# Side-chain swaps in a nanobody against a DUF4279 protein

The surface this nanobody covers is made mostly of beta strands, where leucine, valine and aromatic side chains lie among acidic and other polar ones, with loops at the margins. It belongs to a DUF4279 domain-containing protein from Nitratireductor pacificus.

Target sequence: MHSWVAMLDGESTFLNADLVLCSDEDIAGFSGGLVEQGFLLLFNGPWEGGPGAYRSVLELDHPADDAHFVPVIENMLAVLEALSGDRRRLWDGLVARELDLGFEAGGATPDRSWRLPQALVARIAAAGLDLTVTIYTRSSDAP

Starting nanobody: DVQLVESGGGLVQPGGSLRLSCAASESLLSFPVVAWYRQGPGEQRELVAVIFRNGETNYADSVKGRFTISRDNAKNMVYLLMSNLRPEDTAVYYCNRSETAPWGQGTQVTVSS

All structures and binding effects here are inferred by computation, not observed. Each variant is built on the best design so far, called the template, and compared with it.

## Serine 27 to lysine

Binder Ser27, in the CDR1 loop, only grazes target Glu104. With lysine in its place, the predicted result is a gain in binding over the starting design. Lys27 lies against Glu104 and forms a salt bridge, probably because its longer side chain brings a positive charge within reach of the acid. This variant becomes the template.

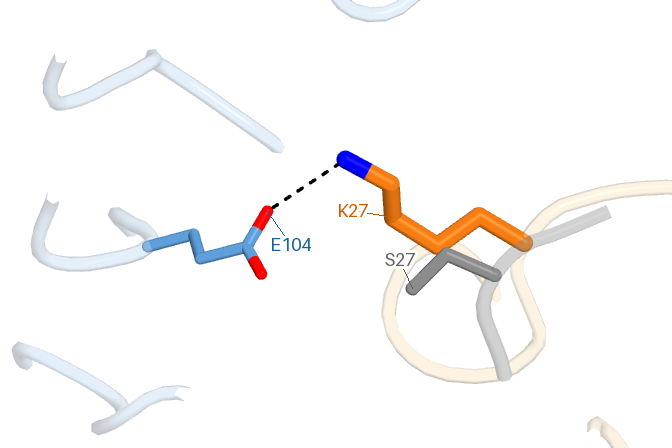
Serine 27 to lysine, with the old side chain in gray, the new one in orange and target Glu104 in blue. Dashes in these pictures mark polar contacts in a single prediction; the discussion ignores those that don't recur across predictions.

## Serine 98 to methionine

In CDR3, binder Ser98 hydrogen-bonds to the backbone of target Leu41. What methionine does to predicted binding is weaken it greatly. No reliable bound arrangement emerges, so the cause is unclear, and the template keeps serine.

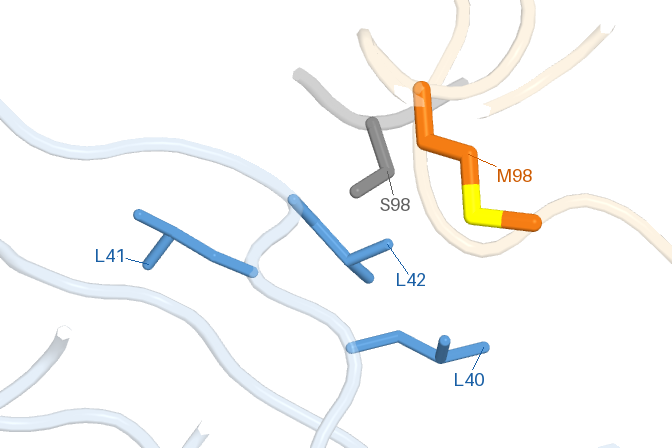
Serine 98 to methionine, beside target Leu40, Leu41 and Leu42.

## Lysine 27 to arginine

The template's Lys27 rests on target Glu104 and pairs with its charge. Changing it to arginine leaves predicted affinity about the same. Arg27 retains the salt bridge without the packing, which suggests that the charge is what counts. Lysine stays.

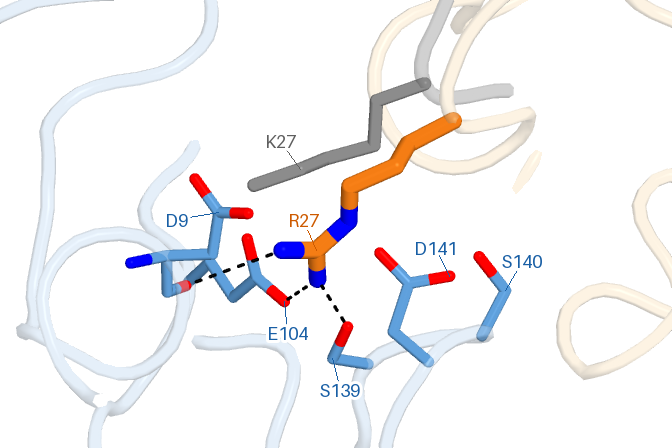
Lysine 27 to arginine, with target Glu104, Ser140 and Asp141.

## Glutamate 99 to threonine

Binder Glu99, in CDR3, makes only glancing contact with target Leu41. For the threonine variant, the computed result is a loss relative to the template. Thr99 is just as marginal against Leu41, so the contacts do not explain the drop. The swap is discarded.

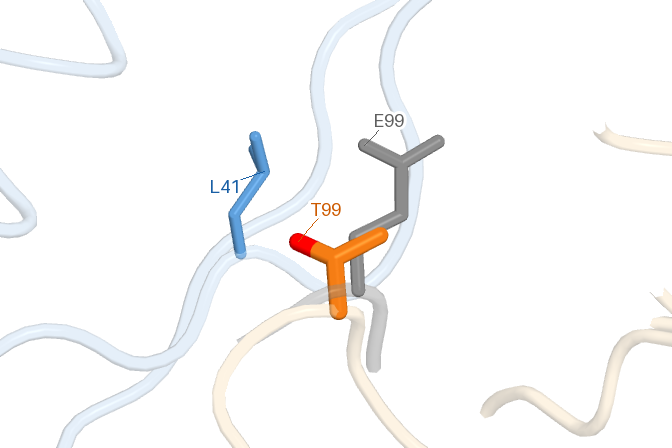
Glutamate 99 to threonine, next to target Leu41.

## Arginine 97 to isoleucine

Binder Arg97, also in CDR3, forms salt bridges with target Glu59 and Asp61. Isoleucine weakens modelled binding and is not kept.

Ile97 merely brushes target Leu42, and binder Ser98 loses its hydrogen bond. A salt bridge appears between binder Lys64 and target Glu48, but it apparently cannot make up for removing a positive charge from an acidic patch.

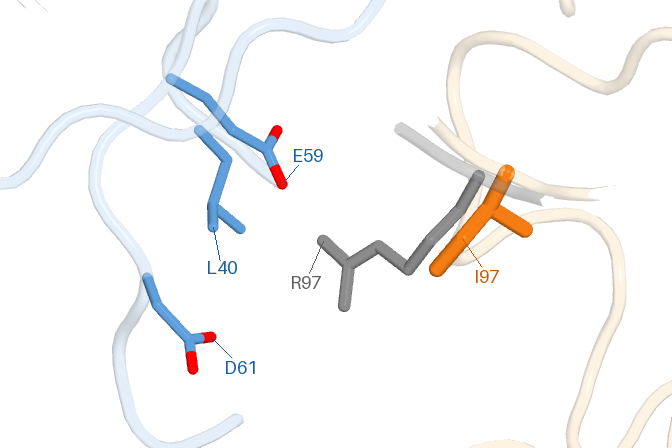
Arginine 97 to isoleucine, with target Leu40, Glu59 and Asp61.

## Phenylalanine 52 to tyrosine

In CDR2, binder Phe52 nestles against target Phe43, Trp47, Arg55 and Val57. The change to tyrosine sharply decreases predicted affinity and is dropped. The complex cannot be modelled with confidence, but one possibility is that the added hydroxyl is costly to bury in this largely nonpolar patch.

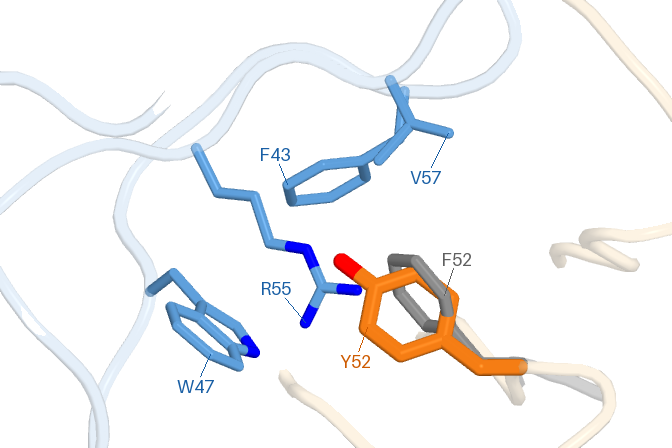
Phenylalanine 52 to tyrosine, among target Phe43, Trp47, Arg55 and Val57.

## Arginine 53 to tyrosine

Binder Arg53, in CDR2, pairs with target Asp18, hydrogen-bonds to Asn16 and Tyr136, and leans on the latter. With tyrosine here, the prediction is a large loss of binding, so arginine remains. No dependable pose is found. A neutral ring presumably cannot replace arginine's combination of charge and hydrogen-bond donors.

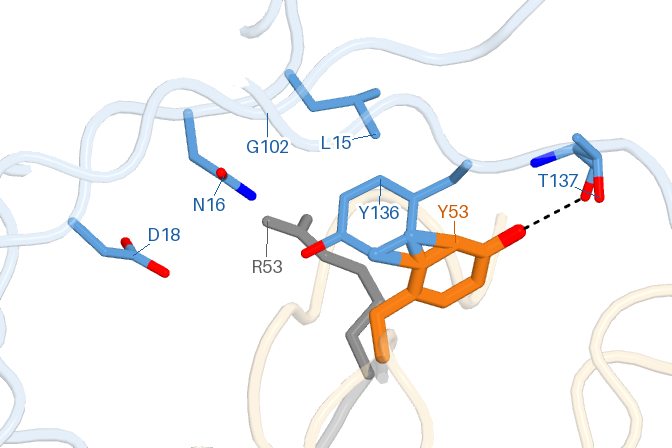
Arginine 53 to tyrosine, with target Asn16, Asp18 and Tyr136.

## Phenylalanine 52 to asparagine

This swap puts a small amide where binder Phe52 meets target Phe43, Trp47, Arg55 and Val57. What it does to computed binding is weaken it severely, and the template stands. The binder's placement becomes uncertain. Together with the tyrosine result, this suggests that the patch disfavors polar groups, whatever the side chain's size.

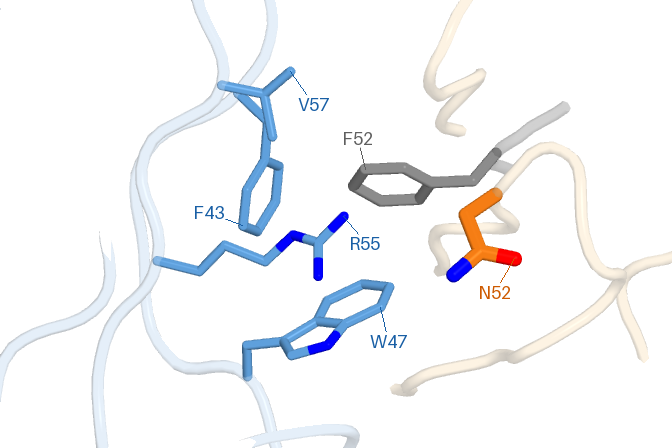
Phenylalanine 52 to asparagine, among target Phe43, Trp47, Arg55 and Val57.

## Leucine 29 to phenylalanine

Binder Leu29, in CDR1, sits against target Leu15, Glu104 and Tyr136. Phenylalanine decreases the expected affinity and is set aside.

The ring still meets Glu104 and Tyr136 but no longer Leu15. Binder Arg53 also loses its salt bridge, and binder Ser98 its hydrogen bond, so the extra bulk may shift the nanobody's seating.

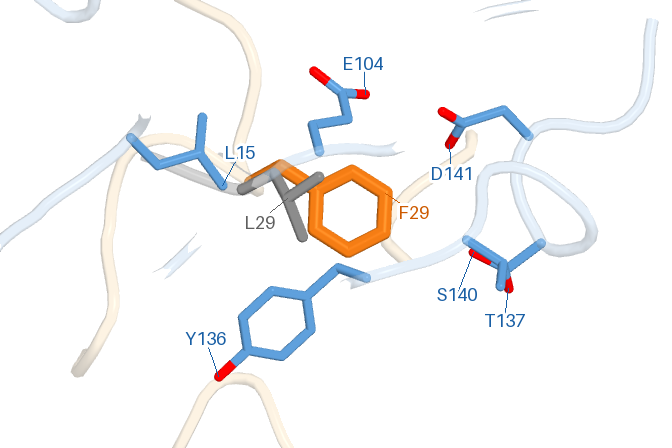
Leucine 29 to phenylalanine, with target Leu15, Glu104 and Tyr136.

## Threonine 100 to serine

In CDR3, binder Thr100 skims target Val35, Leu40 and Leu41. For the serine variant, the predicted result is near parity with the template. Ser100 still skims both leucines, so the missing methyl group seems to matter little. Threonine is retained.

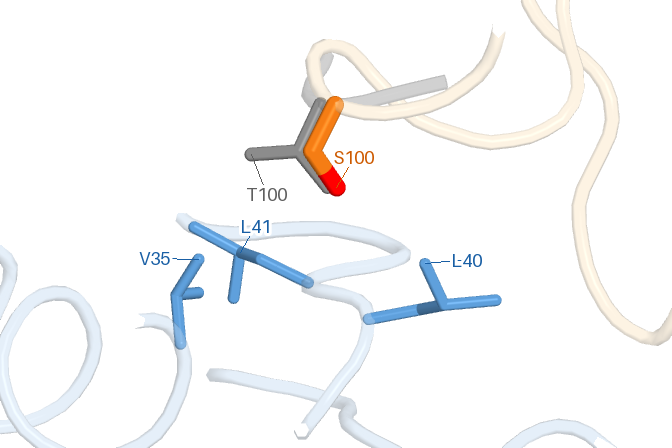
Threonine 100 to serine, near target Val35, Leu40 and Leu41.

## Leucine 29 to serine

Here a small polar residue replaces binder Leu29 against target Leu15, Glu104 and Tyr136. The swap weakens predicted binding, and leucine stays.

Ser29 trades that packing for a hydrogen bond to Glu104. Binder Leu47, Arg53 and Lys64 gain contacts elsewhere, but these do not compensate. Since phenylalanine also falls short, a medium-sized hydrophobic side chain appears to fit best.

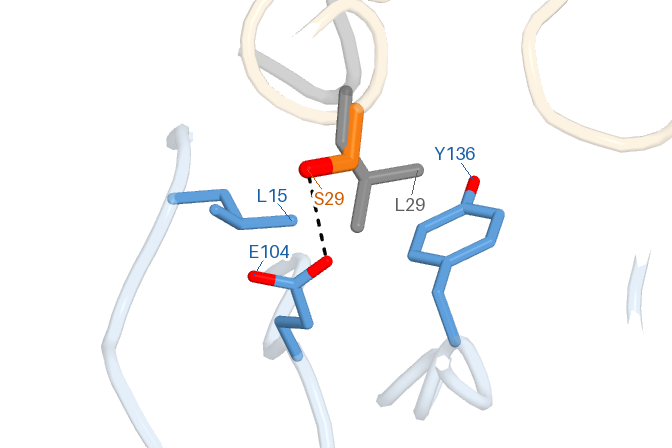
Leucine 29 to serine, with target Leu15, Glu104 and Tyr136.

## Proline 32 to lysine

Binder Pro32, in CDR1, lies on target Asn16, Asp18 and Leu42. The change to lysine increases predicted affinity, making this variant the template.

Lys32 runs along target Asp18, Leu42 and Val57 and forms a salt bridge with target Asp100. Its hydrocarbon stem likely suits the nonpolar residues while its tip answers the acid. Elsewhere, binder Leu47 meets target Phe43, binder Arg53 meets target Leu15, and binder Lys64 pairs with target Glu48. These contacts also arise in the Ser29 variant, so they are unlikely to explain the gain alone.

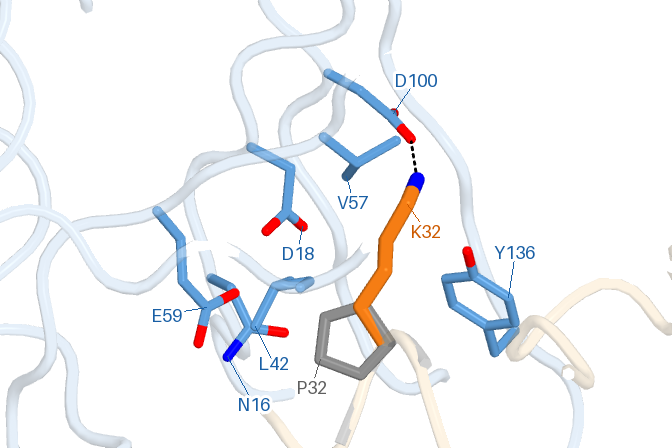
Proline 32 to lysine, with target Asp18, Leu42, Val57 and Asp100.

## Asparagine 54 to isoleucine

Binder Asn54, in CDR2, hardly reaches target Tyr136. With isoleucine, computed binding is roughly level with the template. Ile54 lightly touches target Thr134 and Tyr136, and binder Lys64 loses its salt bridge. The position seems peripheral, and the template is unchanged.

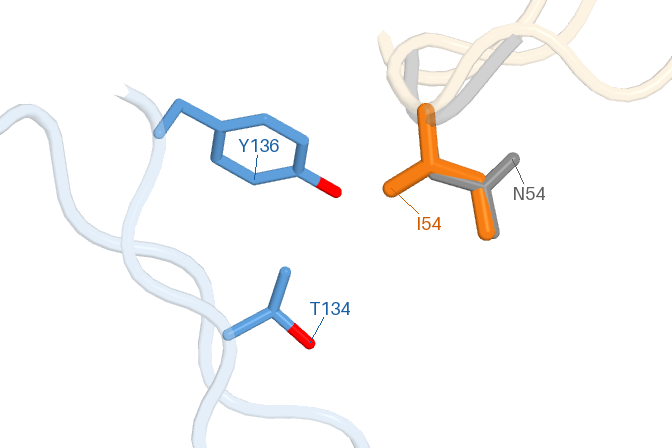
Asparagine 54 to isoleucine, beside target Thr134 and Tyr136.

## Arginine 53 to tryptophan

Binder Arg53 now rests on target Leu15 and Tyr136 while keeping its polar links to Asn16, Asp18 and Tyr136. What tryptophan does to modelled binding is weaken it drastically, so the swap is rejected. No trustworthy complex results. As with tyrosine, aromatic surface seems a poor substitute for the charged network.

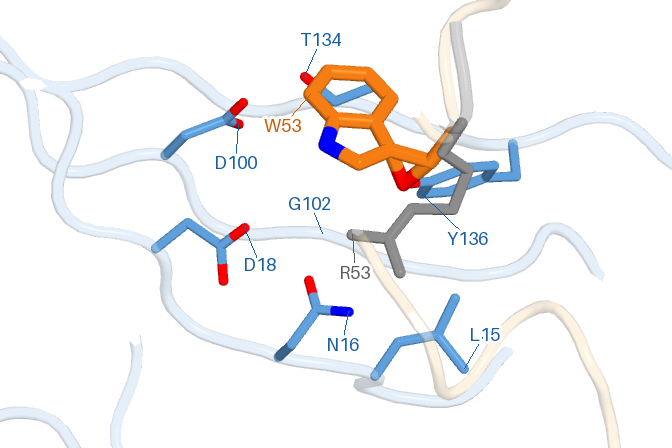
Arginine 53 to tryptophan, with target Leu15, Asn16, Asp18 and Tyr136.

## Phenylalanine 52 to methionine, asparagine 54 to isoleucine, serine 98 to glutamine and glutamate 99 to glutamine

These swaps arrive together. In CDR2, binder Phe52 contacts target Phe43, Trp47 and Val57, while binder Asn54 grazes target Tyr136. In CDR3, binder Ser98 hydrogen-bonds to the backbone of target Leu41, a residue that binder Glu99 only brushes. The combined change increases predicted affinity, and all four swaps enter the template.

Met52 keeps nonpolar contact with target Trp47 and Val57, Ile54 settles onto target Tyr136, and Gln98 lies against target Leu42. Gln99 makes a backbone-to-backbone hydrogen bond with target Leu41, rests on target Phe43 and Asn44, and hydrogen-bonds to the Asn44 backbone. Binder Val33 adds contact with target Phe43 and Val57, and binder Val50 with target Trp47, although binder Arg97 loses its bridge to target Asp61.

A closer fit along the target's strand is a plausible explanation, but no single swap can take the credit. Ile54, the only one also tried alone, makes little difference by itself.

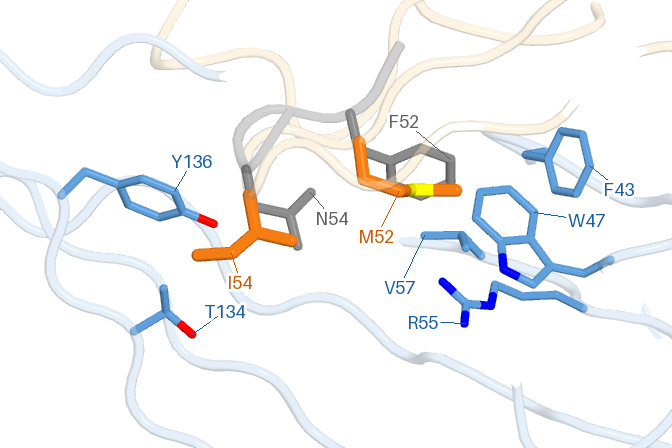
Phenylalanine 52 to methionine and asparagine 54 to isoleucine, with target Phe43, Trp47, Val57 and Tyr136.

## Lysine 32 to phenylalanine

Binder Lys32 spans target Asp18, Leu42 and Val57 and pairs with target Asp100. For the phenylalanine variant, the predicted result is a large loss, so lysine stays.

Phe32 finds no stable contact. Binder Phe31 instead meets target Leu15, Glu104 and Tyr136, while binder Lys27 loses its salt bridge and binder Leu29 loses its hold on Leu15 and Glu104. A bulky, uncharged ring near the acids may force CDR1 to rearrange.

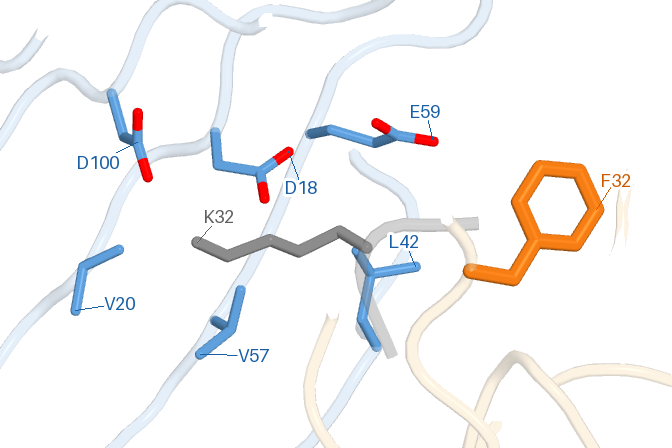
Lysine 32 to phenylalanine, with target Asp18, Leu42, Val57 and Asp100.

## The resulting design and what the target wants

The best design carries Lys27, Lys32, Met52, Ile54, Gln98 and Gln99. It is predicted to bind far better than the start, with a confidently modelled interface.

Final sequence: DVQLVESGGGLVQPGGSLRLSCAASEKLLSFKVVAWYRQGPGEQRELVAVIMRIGETNYADSVKGRFTISRDNAKNMVYLLMSNLRPEDTAVYYCNRQQTAPWGQGTQVTVSS

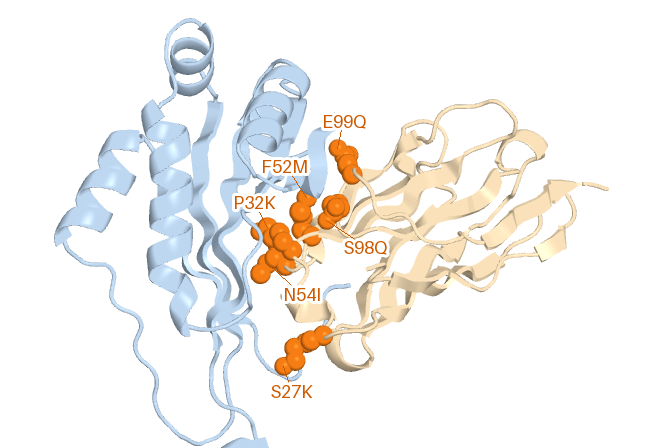
The final complex, with the target in pale blue, the binder in pale orange and side chains that differ from the start as orange spheres.

The predictions favor positive side chains facing the target's acids: lysine or arginine at binder position 27 for Glu104, Lys32 for Asp100, Arg53 for Asp18 and its polar neighbors, and Arg97 for Glu59.

They also favor well-fitted nonpolar residues, with leucine at binder position 29 against target Leu15 and Tyr136, and phenylalanine or methionine at 52 against target Trp47 and Val57. Glutamines at binder positions 98 and 99 suit the target strand from Leu41 to Asn44, though they, like Met52, are supported only in combination. Binder positions 54 and 100 tolerate the swaps tried.

On the binder, the predictions argue against aromatic rings at 32 or 53, polar groups at 52, a much larger or smaller residue at 29, and removal of the charge at 97. Methionine at 98 and threonine at 99 are also disfavored, for reasons the contacts leave open.